The most distinctive residue of this site is a tryptophan, the largest side chain in the protein alphabet, sitting on a strand beside a negatively charged loop residue. Around it lies a mixed surface: greasy side chains, a histidine, a lysine, and stretches of backbone open to hydrogen bonds. The target is a DUF45 domain-containing protein from Actinomycetota, and the binder is a minibinder of 92 residues.

Target sequence: MASSEALRVYAAEDALENSSPTRALSMNDARAWITTIAENEDLDPPALVRHKMSSDLLGLAFSDEWCIAVRKAKPTQLLLLHELAHLACANKGHGAEFQRQLVEYVRKYVSITHAAELAQLLK

Starting binder sequence: DKELDALAKELQAAVEESPSLPLSDQANIDLIKLMGRMIQLQKGYAKIQRMKKEGSDPKEIARLEKEYKEKKESFKKALAVHKEVMKKAREQ

Here is the predicted structure of the unmutated complex.
């Protein structure tokens, strides 16, 4: 059962992807991209795996295993940053700390315009 | 580490078979976690080998080797449990 904060984040992300889609990356490109970001943020690069999961999920982050899992073969940049933000925030939900981290990752690694739109949508 | 390599092959076989089995959502999550743990074990082993080559503190190397061995044994047990789950699913 998703919290109200989680539902708000998912709605904002859906709206952002509808208006200003982020790139869909192959698993190899996604691994390289996430590795570069993690190193730039002084994080151990997480494992990135693709596997079957519940149809209402596109991704999961596992702090104990330091791993991101995605359901689709070409995860979007936004999805990858969403899961990385969970790892960066010690997987404590979708509250303000998570939202701030996500917006900052989008600003740094996608674009200032995407980040501004996302921040507005999260209000 | 030959044993870790064999475990990785066992895991990969489980991963390749899993889409054809009626596994629960939790069983699929457990398999994803094993995939992540294998990657961390491989990174841990590589780190220990690098430290040995660089002549790092022997006490720190010993500590990391003990931790690695314990995590590897825990992984081996978890993989065996998951393989039993898959065996039961295969029999459905």
């Amino acid at each position: 059962m998703a919290s109200s904060e989680a539902l708000r984040v998912y709605a904002a992300e859906d709206a952002l992807e509808n208006s200003s889609p982020t790139r869909a990356l192959s698993m190899n490109d996604a691994r390289a991209w996430i590795t570069t970001i993690a190193e730039n943020e002084d994080l151990d690069p997480p494992a990135l795996v693709r596997h079957k999961m519940s149809s209402d999920l596109l991704g999961l982050a596992f702090s104990d295993e330091w791993c991101i899992a995605v359901r689709k073969a070409k995860p979007t940049q936004l999805l990858l940053l969403h899961e990385l933000a969970h790892l960066a925030c010690a997987n404590k939900g979708h509250g303000a700390e998570f939202q701030r981290q996500l917006v900052e990752y989008v600003r740094k690694y996608v674009s200032i315009t995407h980040a501004a739109e996302l921040a507005q949508l999260l209000k | 580490d030959k044993e870790l390599d064999a475990l990785a092959k066992e895991l990969q076989a489980a991963v390749e078979e899993s889409p054809s089995l009626p596994l629960s959502d939790q069983a699929n999550i457990d398999l994803i976690k094993l995939m992540g743990r294998m990657i961390q074990l491989q990174k841990g082993y590589a780190k220990i080998q690098r430290m040995k080559k660089e002549g790092s503190d022997p006490k720190e190397i010993a500590r990391l080797e003990k931790e690695y061995k314990e995590k590897k044994e825990s992984f081996k047990k978890a993989l065996a449990v998951h393989k039993e789950v898959m065996k039961k699913a295969r029999e459905q």

The tryptophan is W66 of the target, and its charged neighbor is E65. Strand residues A47, V49, H51, F62 and A69 also belong to the site, along with loop residues P45, K52 and M53. The binder meets them mostly through its helix 2. At the start, I29 and I32 lay against F62, N28 hydrogen-bonded to H51, and Q40 and K43 reached backbone at E65, W66 and P45.

The structures here are computer models, and every binding outcome is a model's score of the interface, not a laboratory measurement. Each trial was made on the incumbent, the best design so far.

## Trial 1: I32F

The mutation I32F, in the middle of helix 2, is predicted to diminish binding by a large margin, so the starting design stayed the incumbent. I32 had nestled among the target's H51, F62 and A69. With phenylalanine there, the model could not place the complex with any confidence, so the new contacts cannot be read. The larger, flat ring may simply not have fitted where the branched isoleucine did.

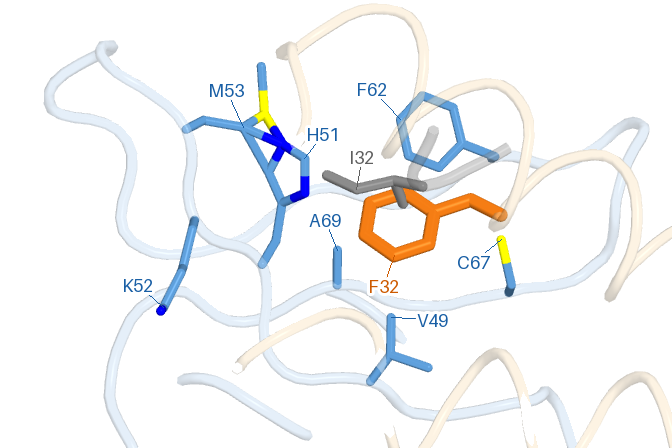
Close-up of I32F, with the old side chain in gray, the new one in orange and target residues V49, H51, K52, M53, F62, C67 and A69 in blue. Dashes in these pictures mark polar contacts in a single prediction; a bond that most other predictions lack is treated as absent in the text.

## Trial 2: Q40Y

Q40Y, further along helix 2, is computed to be strongly unfavorable, and the incumbent was kept. The Q40 side chain had hydrogen-bonded to the backbone of the target's E65 and W66. Y40 bonded to the backbone of P45, A47 and W66 and also lay against A47 and W66. That is more contact, not less, but two bonds made by other binder residues vanished: N28 to H51, and K43 to the backbone of P45. The bulk of tyrosine may have come at its neighbors' expense.

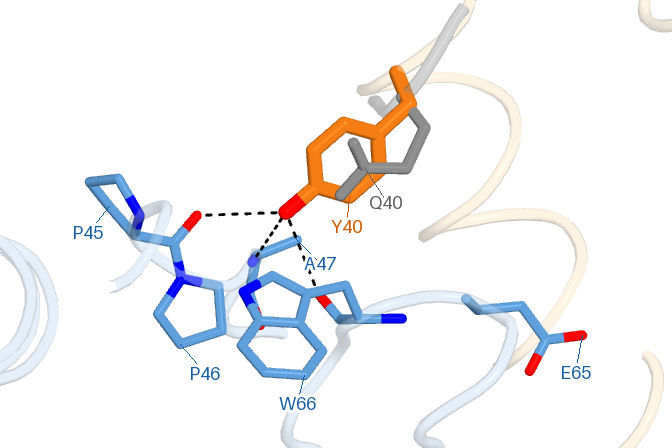
Close-up of Q40Y, with target residues P45, P46, A47, E65 and W66.

## Trial 3: P19D

P19D, on helix 1, is predicted to boost binding plainly, and the mutant became the new incumbent. Neither side chain did much itself: P19 only grazed the target's K52, and so did D19. The change came next door, where the backbone of S18 gained a hydrogen bond to K52, while Q40 lost its bond to the backbone of E65. Proline is unusually rigid, so removing it may have let this stretch settle better against K52.

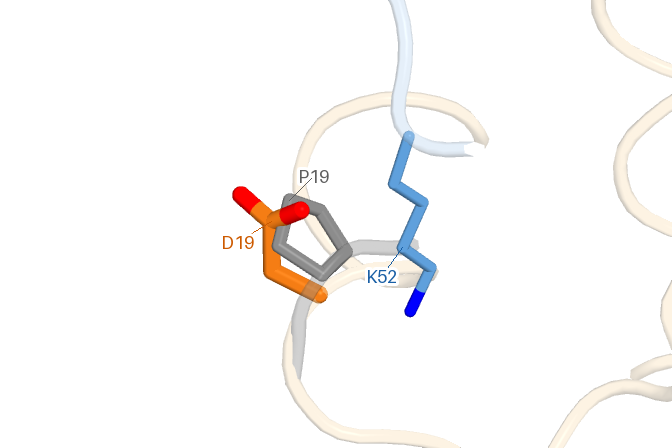
Close-up of P19D, with target residue K52.

## Trial 4: M35V

On helix 2, M35V is computed to be unfavorable, and the incumbent stood. M35 had rested against both V49 and H51 of the target. V35 still met V49 but no longer reached H51. Valine is shorter than methionine, which probably explains the lost contact and perhaps the poorer prediction.

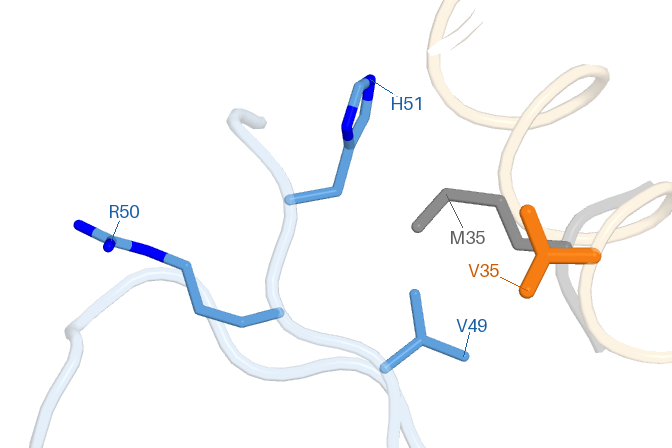
Close-up of M35V, with target residues V49, R50 and H51.

## Trial 5: N28V

N28V, near the start of helix 2, is predicted to diminish binding, and it was not carried forward. N28 had hydrogen-bonded to the target's H51 and lain against H51 and K52; V28 made only faint contact with either. Nearby, S18 swapped its backbone bond to K52 for a side-chain bond to H51, D19 moved against K52, and I32 lost F62 and A69. Valine's side chain cannot hydrogen-bond, a likely part of the cost beside a polar histidine.

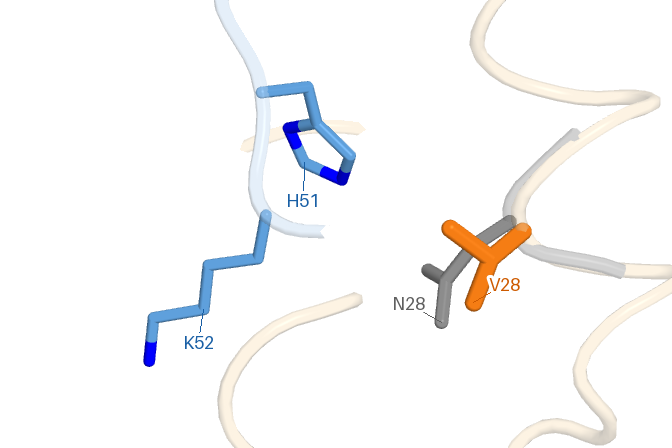
Close-up of N28V, with target residues H51 and K52.

## Trial 6: I29M

The helix 2 mutation I29M is computed to be unfavorable, leaving the incumbent in place. I29 had sat against the target's F62, and M29 did the same. Both side chains are hydrophobic, and no other contact was seen to change. The contacts therefore do not explain the drop.

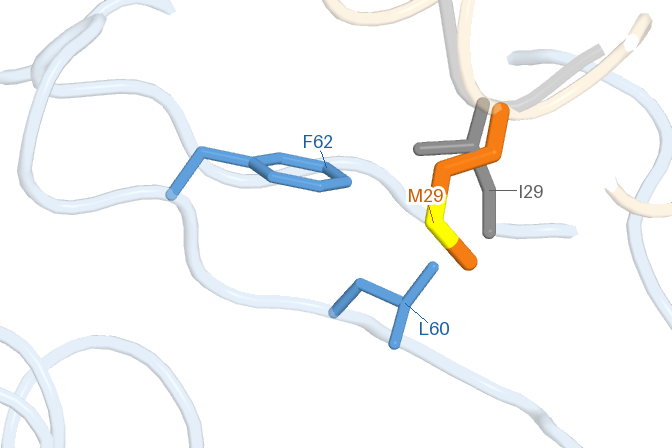
Close-up of I29M, with target residues L60 and F62.

## Trial 7: K33R

K33R, also on helix 2, is predicted to leave binding about where it was, and the incumbent was retained. K33 had touched F62 and E65 of the target. R33 kept both contacts and added a salt bridge with E65, the pairing expected between opposite charges. Lysine already carried a positive charge to that spot, which may be why the added bridge made little difference.

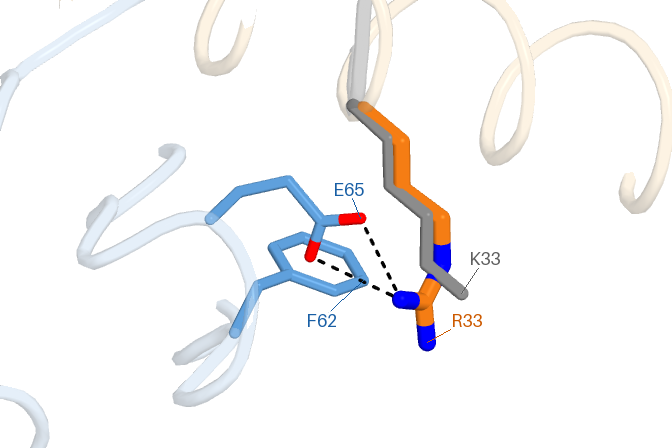
Close-up of K33R, with target residues F62 and E65.

## Trial 8: N28K

A second mutation at position 28, N28K, is predicted to diminish binding severely, and the incumbent did not change. N28's hydrogen bond to H51 and its contacts with H51 and K52 were gone, and K28 lay against the target's M53 instead. I32 shifted too, gaining M53 but losing F62 and A69, and the S18 backbone lost its bond to K52. One plausible cost is repulsion, since the mutation brings a positive charge close to the positively charged K52.

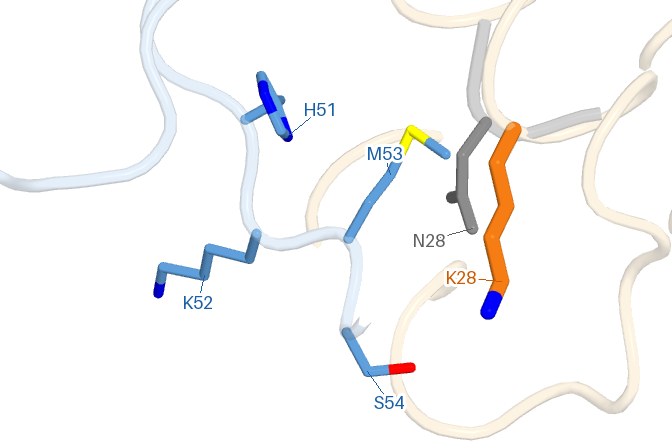
Close-up of N28K, with target residues H51, K52, M53 and S54.

## Trial 9: K43F

K43F, toward the far end of helix 2, is computed to be highly favorable, and it was carried forward in a new incumbent that also keeps D19. The K43 side chain had hydrogen-bonded to the backbone of the target's P45; F43 lay against P45 itself. Q40 gained a bond to that same backbone, while N28 lost its bond to H51 and its contacts with H51 and K52. A hydrophobic aromatic ring suits a proline surface well, which may have outweighed those losses.

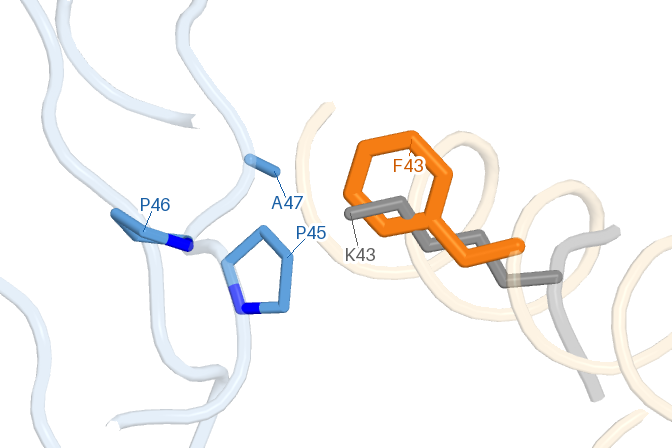
Close-up of K43F, with target residues P45, P46 and A47.

## Trial 10: E60V

E60V, on helix 3, is predicted to have almost no effect on binding, and the incumbent stayed. Neither E60 nor V60 held any steady contact with the target. Trading a charged side chain for a hydrophobic one matters less to an interface when the residue is not part of it.

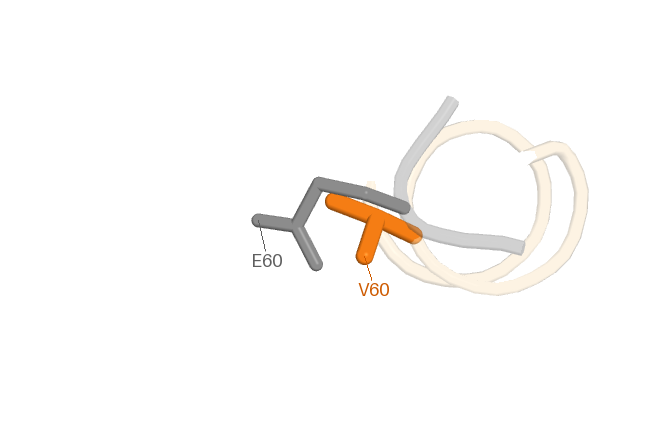
Close-up of E60V, with no target residue close enough to be drawn.

## Trial 11: R37M

R37M, on helix 2, is computed to be neutral, so the incumbent was kept. R37 had lain against the target's E65, and M37 did too, while I32 regained contact with A69. Opposite charges might have been expected to favor arginine here, but the prediction shows no clear preference. The contact with E65 may depend more on the length of the side chain than on its charge.

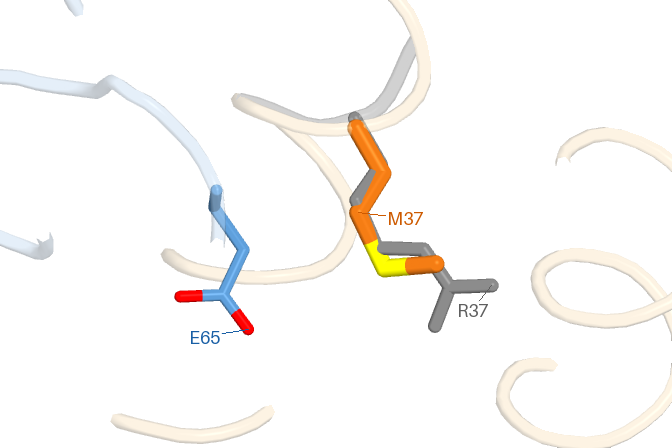
Close-up of R37M, with target residue E65.

## Trial 12: Q49E

Q49E, near the end of helix 2, is predicted to change binding very little, and it was not adopted. Q49 had no steady contact with the target, and neither did E49. The mutation adds a negative charge, but at a position that does not meet the target.

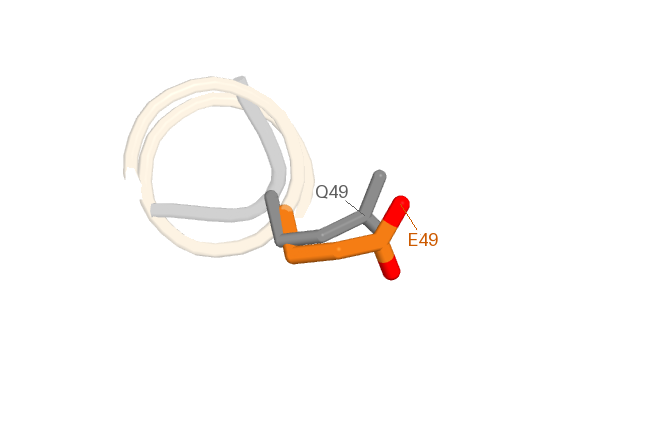
Close-up of Q49E, with no target residue close enough to be drawn.

## Trial 13: I32W

I32W returned to the middle of helix 2 and is computed to be very unfavorable; the incumbent held. I32 had been touching H51 and F62 of the target. W32 touched both, plus M53 and L60, yet the S18 backbone lost its hydrogen bond to K52. As with phenylalanine, the likely problem is size: a large aromatic side chain can touch more and still disturb what surrounds it.

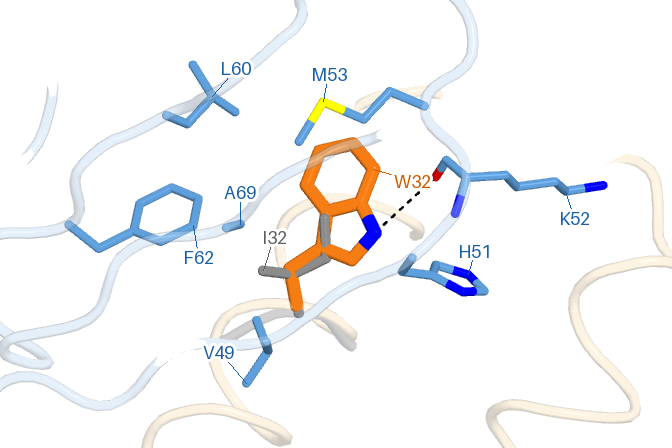
Close-up of I32W, with target residues V49, H51, K52, M53, L60, F62 and A69.

## Trial 14: Q40Y

Q40Y was tried again, now beside F43, and is once more predicted to diminish binding greatly, so the incumbent remained. Q40 had bonded to the backbone of the target's P45 and W66. Y40 bonded to P45, A47 and W66 and lay against A47 and W66. N28 recovered its bond to H51 and its contacts with H51 and K52, but R37 lost E65 and F43 lost P45. In both settings, the bulkier tyrosine seems to have crowded out the contact that residue 43 makes with P45.

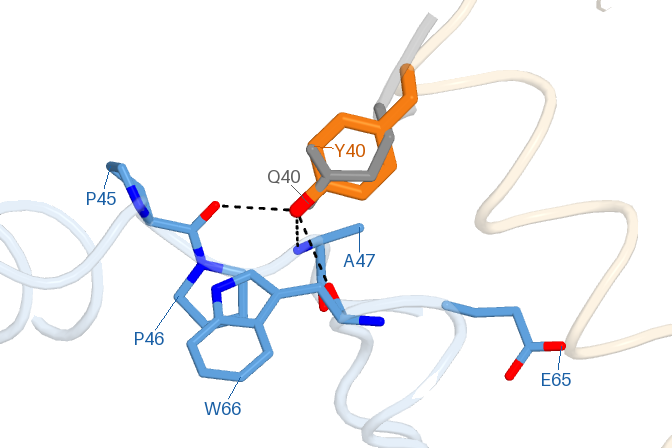
Close-up of Q40Y in the later incumbent, with target residues P45, P46, A47, E65 and W66.

## Trial 15: D19H

D19H, on helix 1, is computed to be about neutral, and the incumbent kept its aspartate. D19 had only brushed the target's K52; H19 brushed both H51 and K52. N28 regained contact with K52, and I32 with A69. Since histidine did about as well, a negative charge near K52 does not appear essential.

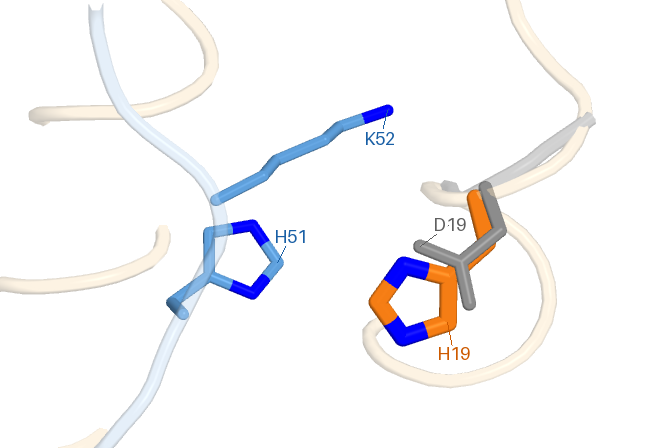
Close-up of D19H, with target residues H51 and K52.

## Trial 16: L31F

With L31F, on helix 2, predicted binding hardly moved, and the incumbent was left as it was. L31 had made slight contact with the target's H51, and F31 lay firmly against it. N28 also regained its hydrogen bond to H51 and its contacts with H51 and K52. The contacts look richer, and they do not explain why the prediction stayed flat.

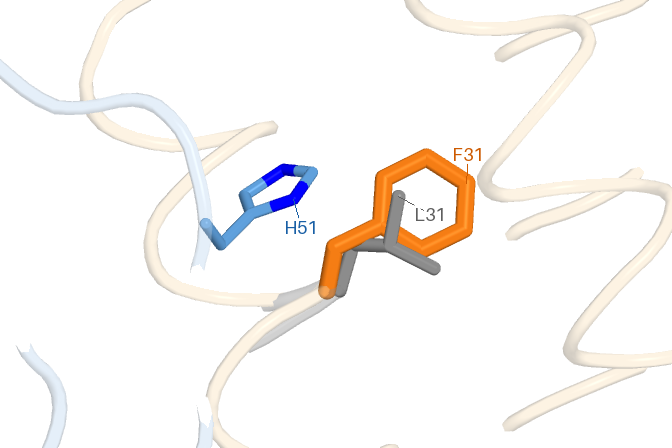
Close-up of L31F, with target residue H51.

## Trial 17: I39T

I39T, on helix 2, is predicted neither to boost nor to diminish binding noticeably, and it was not carried forward. I39 had touched the target's A47, and T39 did as well. Alanine's side chain is tiny, so it may offer little for the larger isoleucine to exploit.

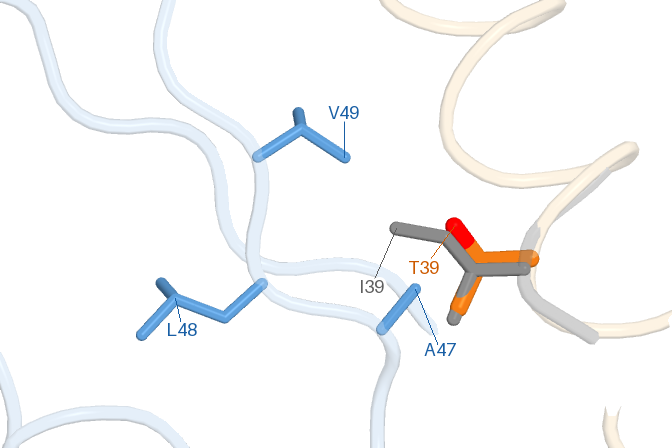
Close-up of I39T, with target residues A47, L48 and V49.

## The final design

The best design carries two mutations, P19D and K43F. It is predicted to bind far better than the start, and its modelled interface is confident.

Final binder sequence: DKELDALAKELQAAVEESDSLPLSDQANIDLIKLMGRMIQLQFGYAKIQRMKKEGSDPKEIARLEKEYKEKKESFKKALAVHKEVMKKAREQ

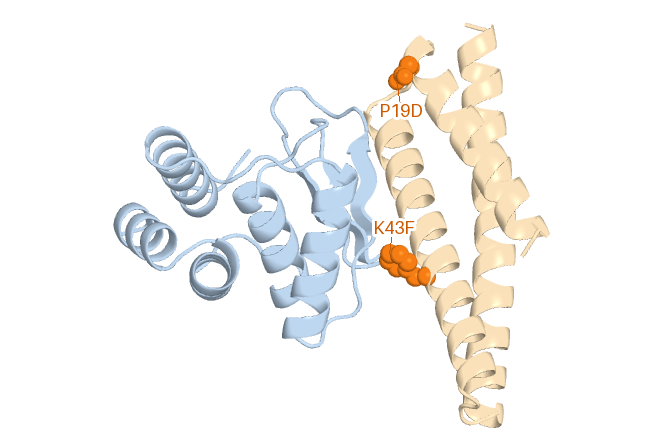
The whole final complex, with the target in pale blue, the binder in pale orange and the side chains that differ from the start as orange spheres.

## What this target wants from a binder

The predictions favor a helix that lays hydrophobic side chains along the strands and ends in an aromatic ring at P45. Phenylalanine at position 43 was the largest gain. Position 32 calls for a compact isoleucine against H51 and F62, as both larger aromatics fared badly. Isoleucine at 29 is preferred over methionine against F62, for reasons the contacts do not show, and methionine at 35 is long enough to reach both V49 and H51.

Position 40 needs glutamine, whose side chain bonds to backbone at P45 and W66; tyrosine is best avoided there. Near K52, position 19 does better without proline, though aspartate and histidine look equivalent.

At 28, valine and lysine both looked worse than asparagine, but they were tried only before K43F, after which asparagine's own contacts disappeared, so that lesson is less certain. Facing E65, positions 33 and 37 tolerate some change, and an extra salt bridge brought no clear gain. Above all, more contacts did not reliably mean better predicted binding: a new side chain also has to leave its neighbors' contacts intact.